An arginine on a target loop is the most distinctive residue of this site, because two acidic side chains of the antibody's heavy chain reach it at once. The target is the DUF6894 domain-containing protein from an unclassified Mesorhizobium, and the binder is an antibody Fv with a heavy and a light chain. Everything below, structures and outcomes alike, was computed; nobody has measured whether any of these designs binds.

Target sequence: MPKFFFDVSDGGEVYHDARGVILPNEDSAKLRGCEIVTRLVVGTHHPKDESRELLCTIRDMAGRPMMKIRVESGAPVVSEETESPSAEE

Starting design: VH: QVQLQQSGPDVVRPGVSVKISCKGSGYTFTDHDMHWVKQSHAKSLEWIGVILPRYGKIKYNQKFKGKAAITVDKSSSTAYLELARLTSEDSAIYYCASTEWPDGSTYWGQGTSVTVSS VL: DIVLTQSPATLSVTPGDSVSLSCRASQTIGGILHWYQQKSHESPRLLIKYHSILESGIPSRFSGSGSGTDFTLSINSVETEDFGMYFCQQGKSLPLTFGAGTKLELK

Here is the predicted structure of the unmutated complex.
């Protein structure tokens, strides 16, 4: 079963997950990340600076970001990270 | 092993405040979120709020704003729930519960009975 | 607030029976649904997290399933120590909410 890592950035602070958790699939990791973000949301305030926004980044064992979870309208929103395999540069 | 040890039962008069403690052991205190949950005589469970020691954040159920105050002492790995202006409706068992991240496992204290008697 | 409706309110069984407990959410909770057991005079104990993941140390006769708004806790071959209350809890939206519980009791 794959292992996933849940990094959190919030207000410019970054909390790196060195432990990880073994989960059966990406859908299980998504549920976990959404719950993490839900507990961190404070009001409806949205920072103007993206570098200070609340973000959960889910990484695989290779350290690659697989999906990001942001807050929109007070709720978690998932975006899947797409590798750029056709990048020739 | 994660263990949550709560303070003993309180019997208090209406209008007084009470402060319940919950000491965590067997884990890194800042890796867990600490929740407080009320269980009334009807056995219903109500979420009061959560403190996230790692992030310095507190969230309350709107129903308990003005009634409950959640605090933490990181140096002693202890969370507190203070209940203000107690009435008979506040008589319940109060639980602390810690959720380990990123695993999402939740562990519960033994509960603290609060009885408001006239 | 998200309302969780558990059914039945009471389930009377004989040890060895297999049973299913229902939890229905008033809106989609994306599978962020947890199950707890509470025996008489004890605190709740986590059984299942994220609708289907068995907590470490919980017997394999317990399982969870469901998605969206409809979730089920299953107990294969009930044992005498399984009697008590079972609660579901959603983690999708604040305030976190619990169902009213299903009492599992000896027939």
């Amino acid at each position: 079963m794959p292992k996933f890592f849940f990094d959190v950035s919030d207000g410019g602070e970054v909390y790196h997950d060195a432990r990880g958790v073994i989960l059966p699939n990406e859908d299980s990791a998504k549920l976990r990340g959404c719950e993490i973000v839900t507990r961190l949301v404070v009001g409806t305030h949205h920072p103007k600076d993206e570098s200070r926004e609340l973000l959960c980044t889910i990484r695989d064992m290779a350290g690659r970001p697989m999906m990001k979870i942001r807050v929109e309208s007070g709720a978690p929103v998932v975006s899947e990270e797409t590798e750029s395999p056709s990048a020739e540069e | 092993q994660v263990q949550l040890q709560q303070s003993g039962p309180d019997v208090v008069r209406p209008g007084v405040s009470v402060k319940i403690s919950c000491k965590g052991s067997g884990y890194t205190f800042t890796d867990h979120d600490m929740h407080w949950v009320k269980q009334s005589h009807a056995k219903s469970l109500e979420w009061i709020g959560v403190i996230l020691p790692r992030y310095g954040k507190i969230k309350y159920n709107q129903k308990f704003k003005g009634k409950a105050a959640i605090t933490v002492d990181k140096s002693s790995s202890t969370a507190y729930l203070e209940l203000a202006r107690l009435t008979s409706e506040d008589s319940a068992i109060y639980y602390c519960a810690s959720t380990e991240w990123p695993d999402g496992s939740t562990y519960w204290g033994q509960g603290t009975s609060v009885t408001v008697s006239s | 607030d998200i309302v969780l409706t558990q059914s039945p309110a009471t389930l009377s069984v004989t040890p060895g029976d297999s049973v299913s407990l229902s939890c229905r959410a008033s809106q989609t909770i994306g599978g962020i649904l947890h199950w707890y057991q509470q025996k008489s005079h004890e605190s709740p104990r986590l059984l299942i997290k994220y609708h289907s993941i068995l907590e470490s140390g919980i017997p394999s006769r317990f399982s969870g399933s469901g998605s969206g708004t409809d979730f089920t806790l299953s107990i294969n071959s009930v044992e005498t120590e399984d009697f008590g209350m079972y609660f579901c809890q959603q983690g999708k939206s604040l305030p976190l909410t619990f169902g009213a519980g299903t009492k599992l009791e000896l027939k």

Residues are numbered sequentially along each chain shown, not by an antibody scheme. The arginine is the target's R19, and in the starting model heavy-chain D31 and E100 both formed salt bridges with it. Nearby, heavy-chain K57 paired with the target's D10, while Y55 lay against V8, Y15 and L40. Heavy-chain W101, P102 and D103 covered I36, F6 and V21. The light chain sat over a target helix, with I32, H34 and Y50 grouped around L31, R32 and E35. So the site mixes charged spots with greasy ones, and each substitution below tests one or more of them.

## Trial 1: light-chain I32R

Light-chain I32, in CDR-L1, rested against the target's L31, C34 and E35. The substitution put a long, positively charged side chain there. It underperformed the starting design by a wide margin in silico, so the start remained the best design so far. The arginine was not placed with any confidence, so no new contacts can be read. A likely reason is that a large charged group sits poorly beside L31 and C34, even with E35 close by.

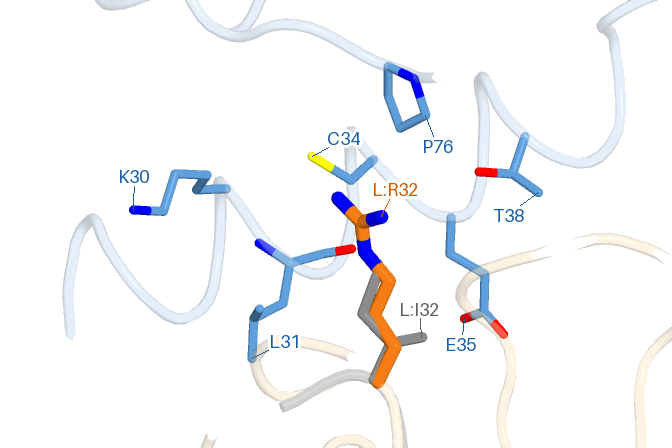
Light-chain I32R laid onto the earlier design's pose, with the old side chain in gray, the new one in orange and target residues including L31, C34 and E35 in blue. Here and below, any dashes link polar atoms that lie close in one sampled model; the text goes by what most predictions agree on, which may be fewer bonds.

## Trial 2: heavy-chain K57D

Heavy-chain K57, in CDR-H2, formed a salt bridge with the target's D10. This substitution reversed its charge. In silico it underperformed the best design so far, which stayed unchanged. The new aspartate turned up against T44 and H45, with a hydrogen bond to H45, while L52 lost its contact with R39 and Y55 its contact with V8. The simplest inference is that an acid cannot pair with D10, and that the hydrogen bond did not make up for it.

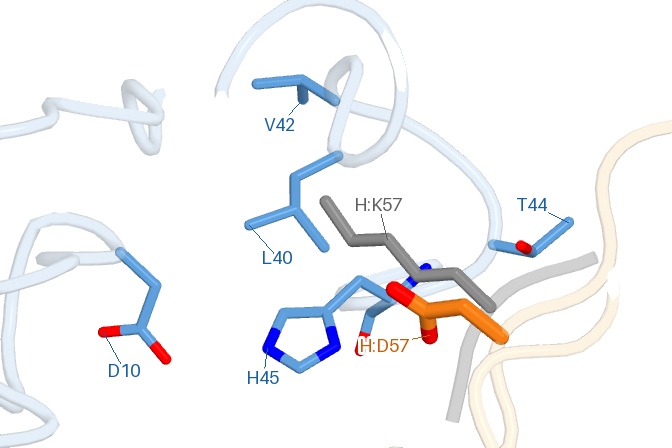
Heavy-chain K57D beside the target's D10, L40, V42, T44 and H45.

## Trial 3: heavy-chain K57Q

The same lysine, still paired with D10 in the best design so far, was exchanged for glutamine, which is polar but neutral. The result again underperformed in silico, and the substitution was dropped. Glutamine made only a marginal contact with V42, and L52 again lost R39. Light-chain K49 also came near the target's R32, two like charges. Loss of the positive charge facing D10 probably contributed.

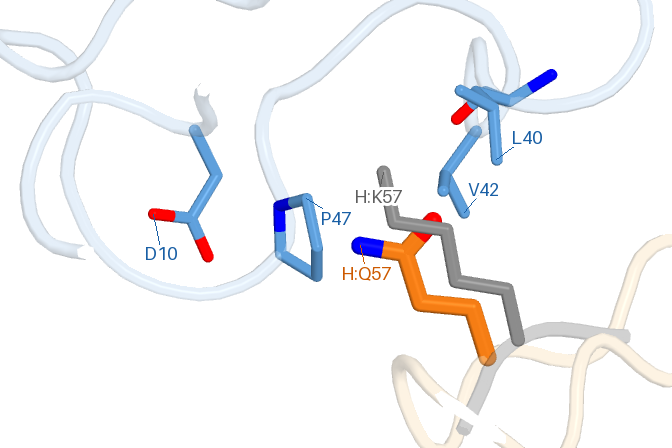
Heavy-chain K57Q with the target's D10, L40, V42 and P47.

## Trial 4: heavy-chain D31K

Heavy-chain D31, in CDR-H1, was one of the two acids bridging to the target's R19. Here it became a lysine. The variant underperformed the best design so far in silico and was not kept. The lysine held no steady contact with the target. Elsewhere, H35 gained a hydrogen bond to R39, but L52 lost its contact with that residue. Like charges repel, which probably explains why a lysine would not settle near R19.

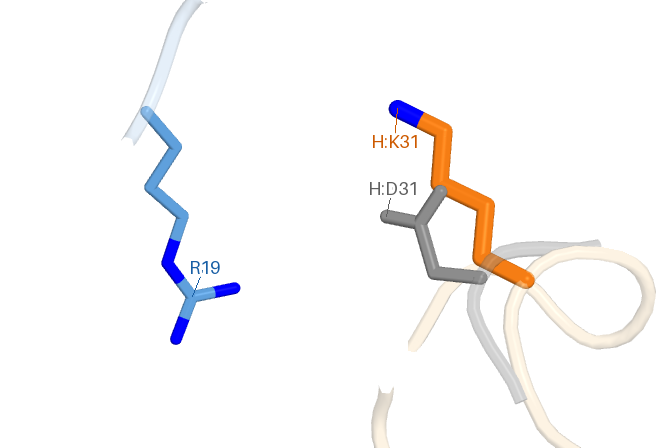
Heavy-chain D31K facing the target's R19.

## Trial 5: heavy-chain R54Q + P102A + G104D

In the best design so far, R54 lay against the target's Y15. P102 covered F6 and V21, and its backbone hydrogen-bonded to R32. G104 made only slight contact with R32. Together, the three substitutions underperformed by a wide margin in silico, and none was carried forward. No new side chain was placed confidently. Alanine offers less surface than proline to F6 and V21, which may have hurt, but the trial cannot divide the blame.

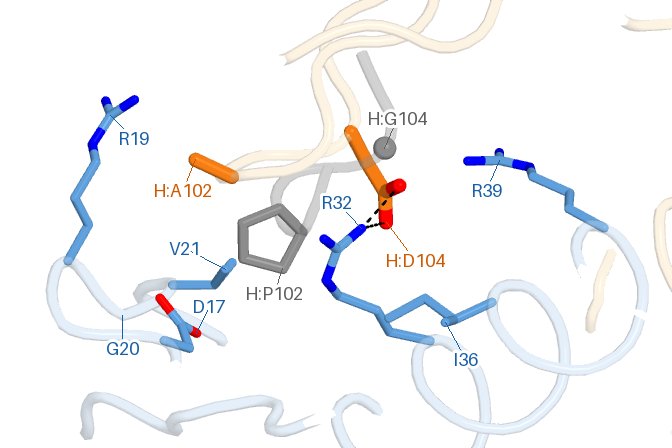
Heavy-chain P102A and G104D near target residues including D17, V21, R32 and I36.

## Trial 6: heavy-chain D33N + T99A, light-chain I53R

All three original residues sat at the margins: heavy-chain D33 and T99 grazed the target's R39, and light-chain I53 grazed L23 and S28. The combination nonetheless underperformed by a wide margin in silico, leaving the best design so far as it was. None of the new side chains had a trustworthy position. Arginine beside L23 is a plausible source of trouble, since it brings charge to a greasy neighbor, but the substitutions were not separated.

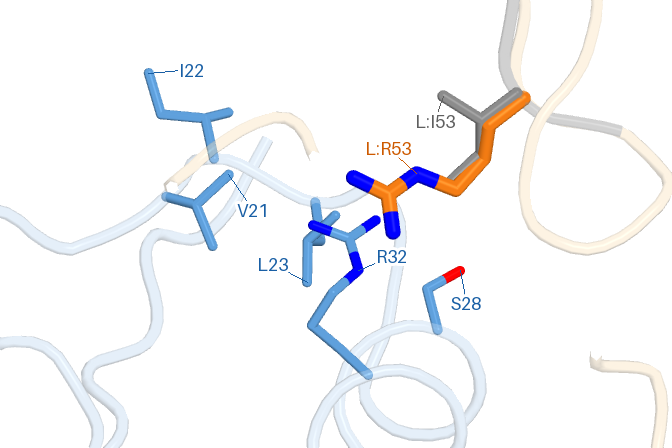
Light-chain I53R laid onto the earlier design's pose, near the target's V21, I22, L23, S28 and R32.

## Trial 7: heavy-chain L52G + R54K, light-chain G91S

Heavy-chain L52 covered the target's R39 and L40, and R54 lay against Y15. Light-chain G91 only brushed E35 and T38. Changed together, they left a design that underperformed by a wide margin in silico, and all three substitutions were discarded. The new residues could not be placed reliably. Glycine has no side chain with which to cover L40, so L52G may have cost the most, though this trial alone cannot show it.

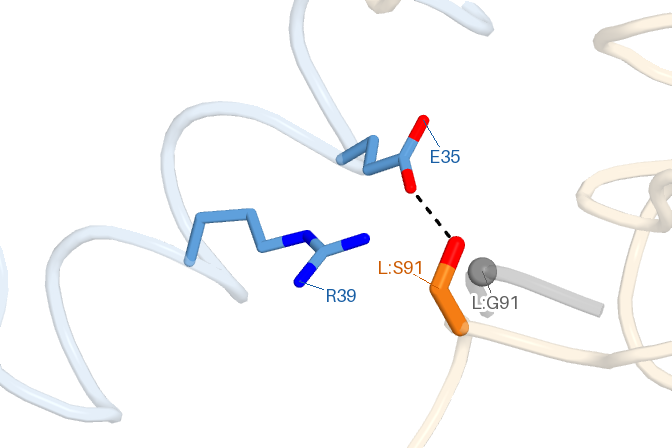
Light-chain G91S with the target's E35 and R39.

## Trial 8: heavy-chain L52Y

This trial changed L52 alone, swapping the leucine over R39 and L40 for a larger, aromatic tyrosine. It underperformed the best design so far in silico, which therefore kept its leucine. The tyrosine still touched both R39 and L40, so the listed contacts do not explain the drop. Its extra bulk may have fitted less well, but that is only a guess.

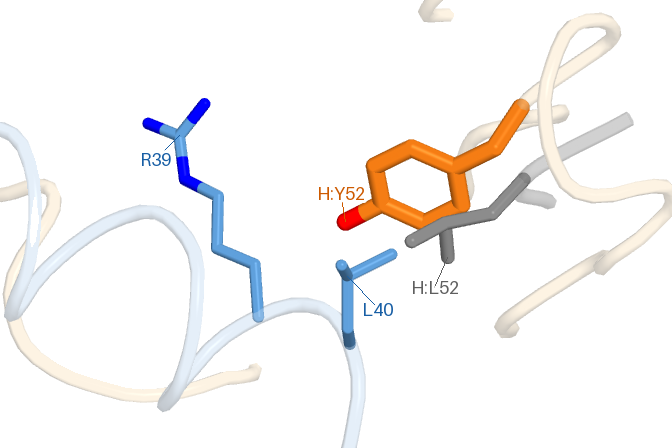
Heavy-chain L52Y over the target's R39 and L40.

## Trial 9: heavy-chain K57V + W101N, light-chain G91N

Heavy-chain K57 still bridged to D10, W101 covered the target's I36, and light-chain G91 lay at the edge of E35 and T38. With all three changed, the design performed on a par with the best design so far in silico, and the substitutions were not adopted. V57 only skimmed R39 and L40. N101 hydrogen-bonded to R32, and light-chain N91 did the same with E35. These new polar contacts may have offset the lost salt bridge and the lost cover over I36.

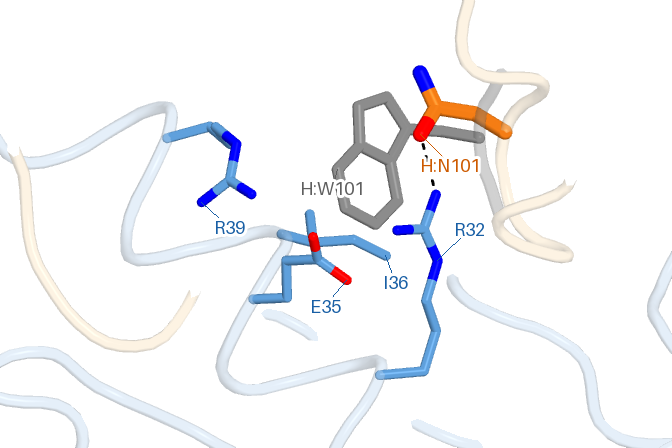
Heavy-chain W101N near the target's R32, E35, I36 and R39.

## Trial 10: heavy-chain D103W, light-chain H51E + G91R

Heavy-chain D103 sat against the target's V21. On the light chain, H51 lightly touched L31 and G91 lightly touched E35 and T38. The three substitutions together underperformed by a wide margin in silico, so the best design so far stood. No new side chain was confidently placed. Each exchange altered size or charge sharply, and tryptophan in place of aspartate was the largest jump in bulk, but no single one can be held responsible.

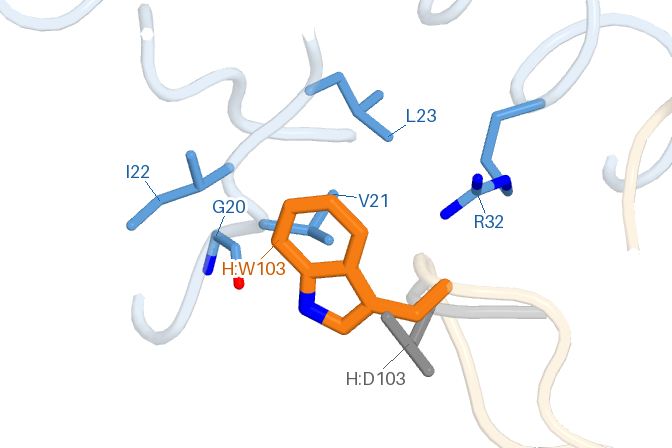
Heavy-chain D103W laid onto the earlier design's pose, near the target's G20, V21, I22, L23 and R32.

## Trial 11: heavy-chain Y55F + P102T + D103S

Three heavy-chain residues changed here. Y55 touched V8, Y15 and L40; P102 covered F6 and V21 and hydrogen-bonded to R32 through its backbone; D103 sat against V21. The combination outperformed the best design so far in silico, so all three substitutions were carried forward. F55 kept V8 and L40 and reached D10 and E13, T102 moved to D17, and S103 stayed on V21. W101, itself unchanged, gained L40 and a backbone hydrogen bond to R32. Phenylalanine's purely greasy ring suits V8 and L40, but the gain belongs to the set.

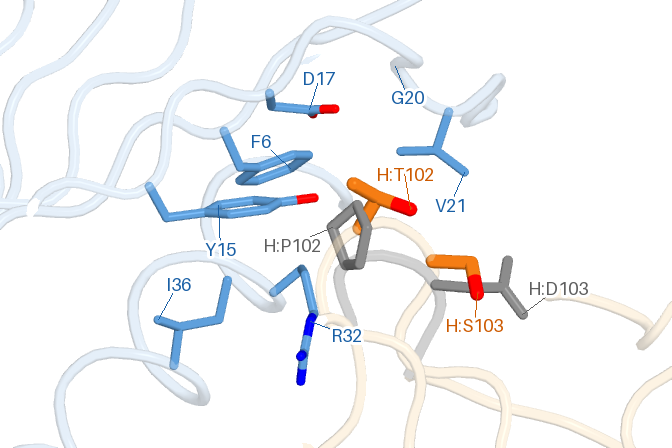
Heavy-chain P102T and D103S near target residues including F6, D17, V21 and R32.

## Trial 12: heavy-chain K57Y + W101V, light-chain Y50E

In the new best design so far, heavy-chain K57 only grazed D10, L40 and T44. W101 covered V8, Y15, I36 and L40, with its backbone hydrogen-bonded to R32. Light-chain Y50 touched L31, R32 and E35 and hydrogen-bonded to the last two. The triple change underperformed by a wide margin in silico and was abandoned, with no confident placement for the new residues. Y50E brought an acid close to E35, a likely repulsion, but the other two substitutions may share the cost.

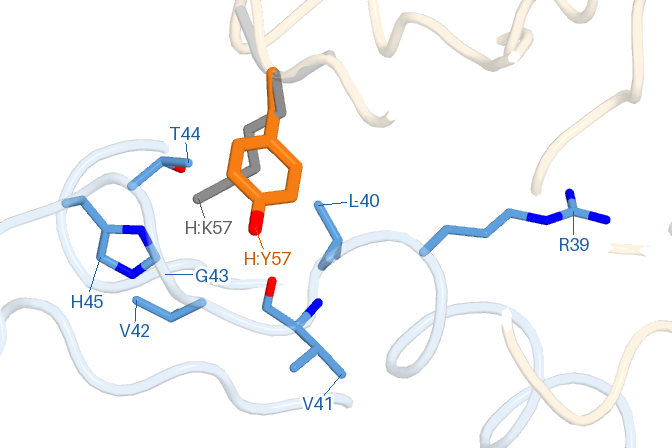
Heavy-chain K57Y laid onto the earlier design's pose, near target residues including L40, V42, T44 and H45.

## Trial 13: heavy-chain E100D

Heavy-chain E100 bridged to the target's R19 and hydrogen-bonded to R32 through its backbone. The substitution kept the negative charge on a side chain one carbon shorter. It outperformed the best design so far in silico and was carried forward. D100 retained both interactions, while neighboring T102 gained hydrogen bonds to Y15 and D17, and light-chain G91 gained a backbone one to R39. The shorter acid may have let the loop settle closer to the target.

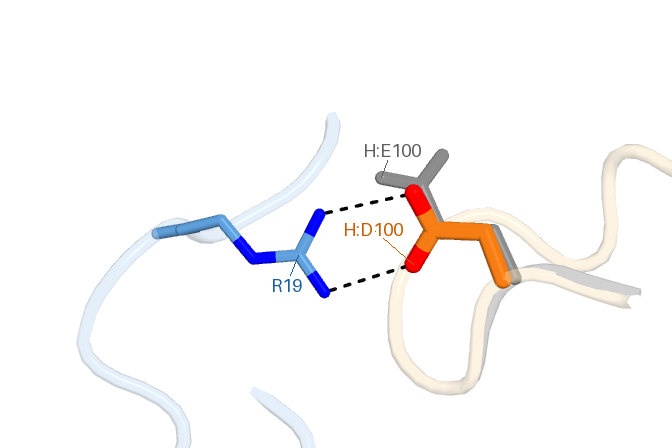
Heavy-chain E100D with the target's R19.

## Trial 14: light-chain I53T

Light-chain I53, in CDR-L2, now lay against the target's P24. Replacing it with threonine gave a smaller, more polar side chain. The variant underperformed the best design so far by a wide margin in silico, so the isoleucine stayed. T53 still touched P24 and even added a hydrogen bond to S28, while heavy-chain K57 lost D10 and L40. Less greasy surface beside P24 may have mattered, but the contacts do not account for so large a drop.

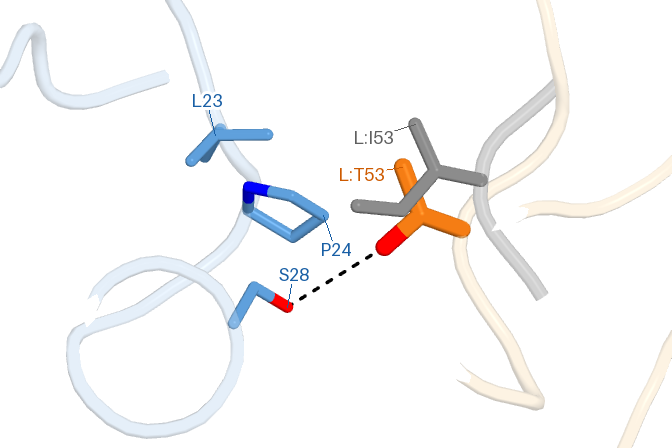
Light-chain I53T with the target's L23, P24 and S28.

## Trial 15: light-chain I32H

The isoleucine of the first trial, now touching L31 and E35, was replaced by histidine. In silico this matched the best design so far without passing it, and isoleucine was retained. H32 kept both contacts and added a hydrogen bond to E35. Elsewhere, D100 lost its backbone hydrogen bond to R32, and T102 lost its hydrogen bond to Y15. Histidine is smaller than arginine and often neutral, which probably made it easier to accommodate here.

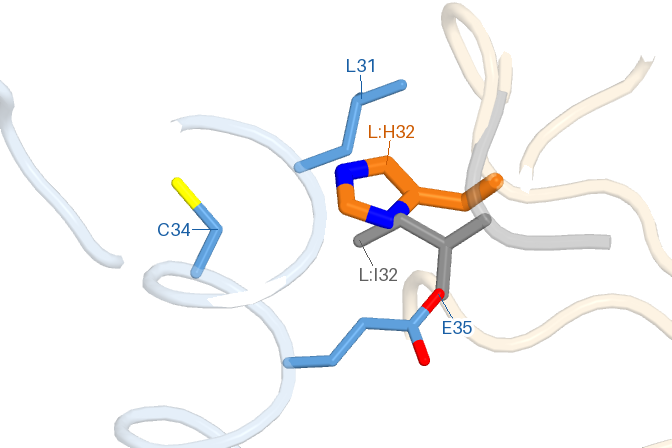
Light-chain I32H with the target's L31, C34 and E35.

## Trial 16: heavy-chain D33V + F55A + K59W

In the best design so far, heavy-chain D33 lightly touched R39. F55 covered V8, S9, D10, E13 and L40, and the side chain of K59 hydrogen-bonded to the backbone of V41. Changing all three underperformed by a wide margin in silico, and nothing was kept. The new side chains had no dependable positions. Alanine is far too small to cover what F55 covered, a probable part of the loss, but not an isolated one.

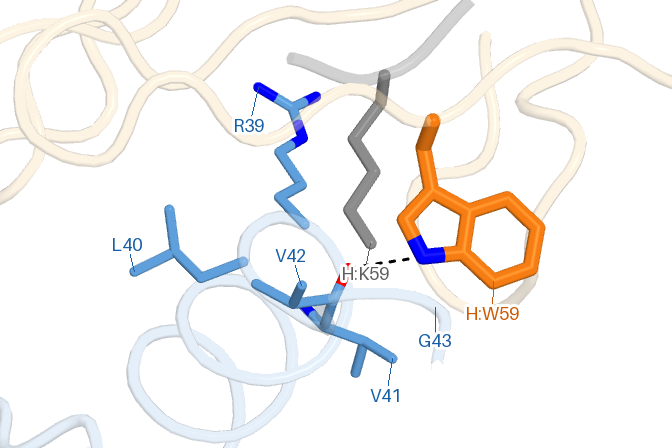
Heavy-chain K59W near the target's R39, L40, V41, V42 and G43.

## Trial 17: heavy-chain W101M

Heavy-chain W101 touched V8, Y15, I36 and L40, and its backbone hydrogen-bonded to R32. Methionine is also greasy, but slimmer and more flexible. The substitution outperformed the best design so far in silico and was carried forward. M101 kept V8, Y15, I36 and the backbone hydrogen bond, and gave up L40. The contacts alone do not explain the gain; a flexible chain may simply fit the greasy patch better than a rigid ring system.

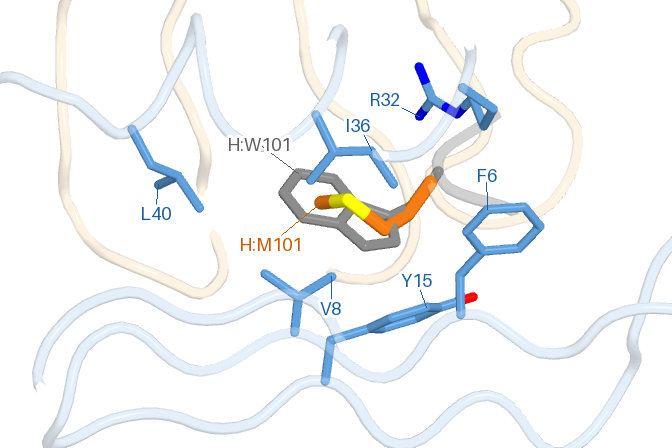
Heavy-chain W101M near target residues including V8, Y15, I36 and L40.

The last trial gave the overall best design, which carried heavy-chain Y55F + E100D + W101M + P102T + D103S and an unchanged light chain. It outperformed the starting design by a wide margin in silico.

Final design: VH: QVQLQQSGPDVVRPGVSVKISCKGSGYTFTDHDMHWVKQSHAKSLEWIGVILPRFGKIKYNQKFKGKAAITVDKSSSTAYLELARLTSEDSAIYYCASTDMTSGSTYWGQGTSVTVSS VL: DIVLTQSPATLSVTPGDSVSLSCRASQTIGGILHWYQQKSHESPRLLIKYHSILESGIPSRFSGSGSGTDFTLSINSVETEDFGMYFCQQGKSLPLTFGAGTKLELK

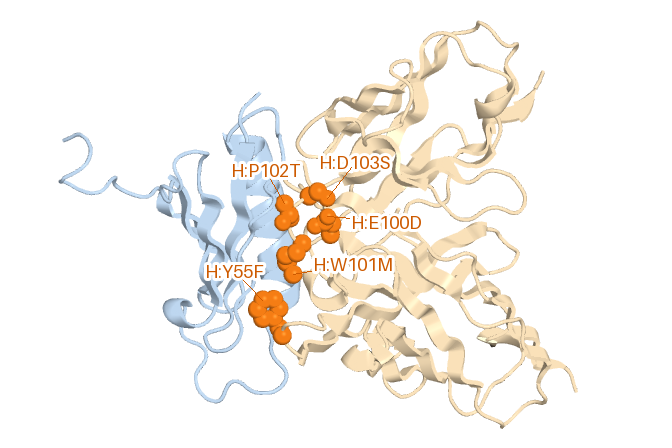
The whole final complex, with the target in pale blue, the binder in pale orange and the side chains that differ from the start as orange spheres.

## What this target wants from a binder

The predictions favored an acid at heavy-chain 100 to pair with the target's R19, with aspartate ahead of glutamate. They also favored an acid at heavy-chain 31, where lysine did worse. Heavy-chain 57 faced D10, and lysine beat both aspartate and glutamine there. That preference is not absolute, since valine held level in a combination.

Between those charges, the site called for greasy side chains. Methionine outperformed tryptophan at heavy-chain 101, over V8, Y15 and I36, and leucine outperformed tyrosine at 52, over R39 and L40. Phenylalanine at 55, threonine at 102 and serine at 103 did well as a set, so their separate worth is unknown.

On the light chain, position 32 accepted isoleucine or histidine beside L31 and E35, but not arginine. Position 53 favored isoleucine against P24. Y50 met L31, R32 and E35, and its only replacement, glutamate, failed in company with two other substitutions.

The predictions therefore advise against positive charge at heavy-chain 31, negative charge at heavy-chain 57, and arginine at light-chain 32. Shrinking the greasy residues at heavy-chain 52 and 55 also looks risky, though those losses came only in combinations.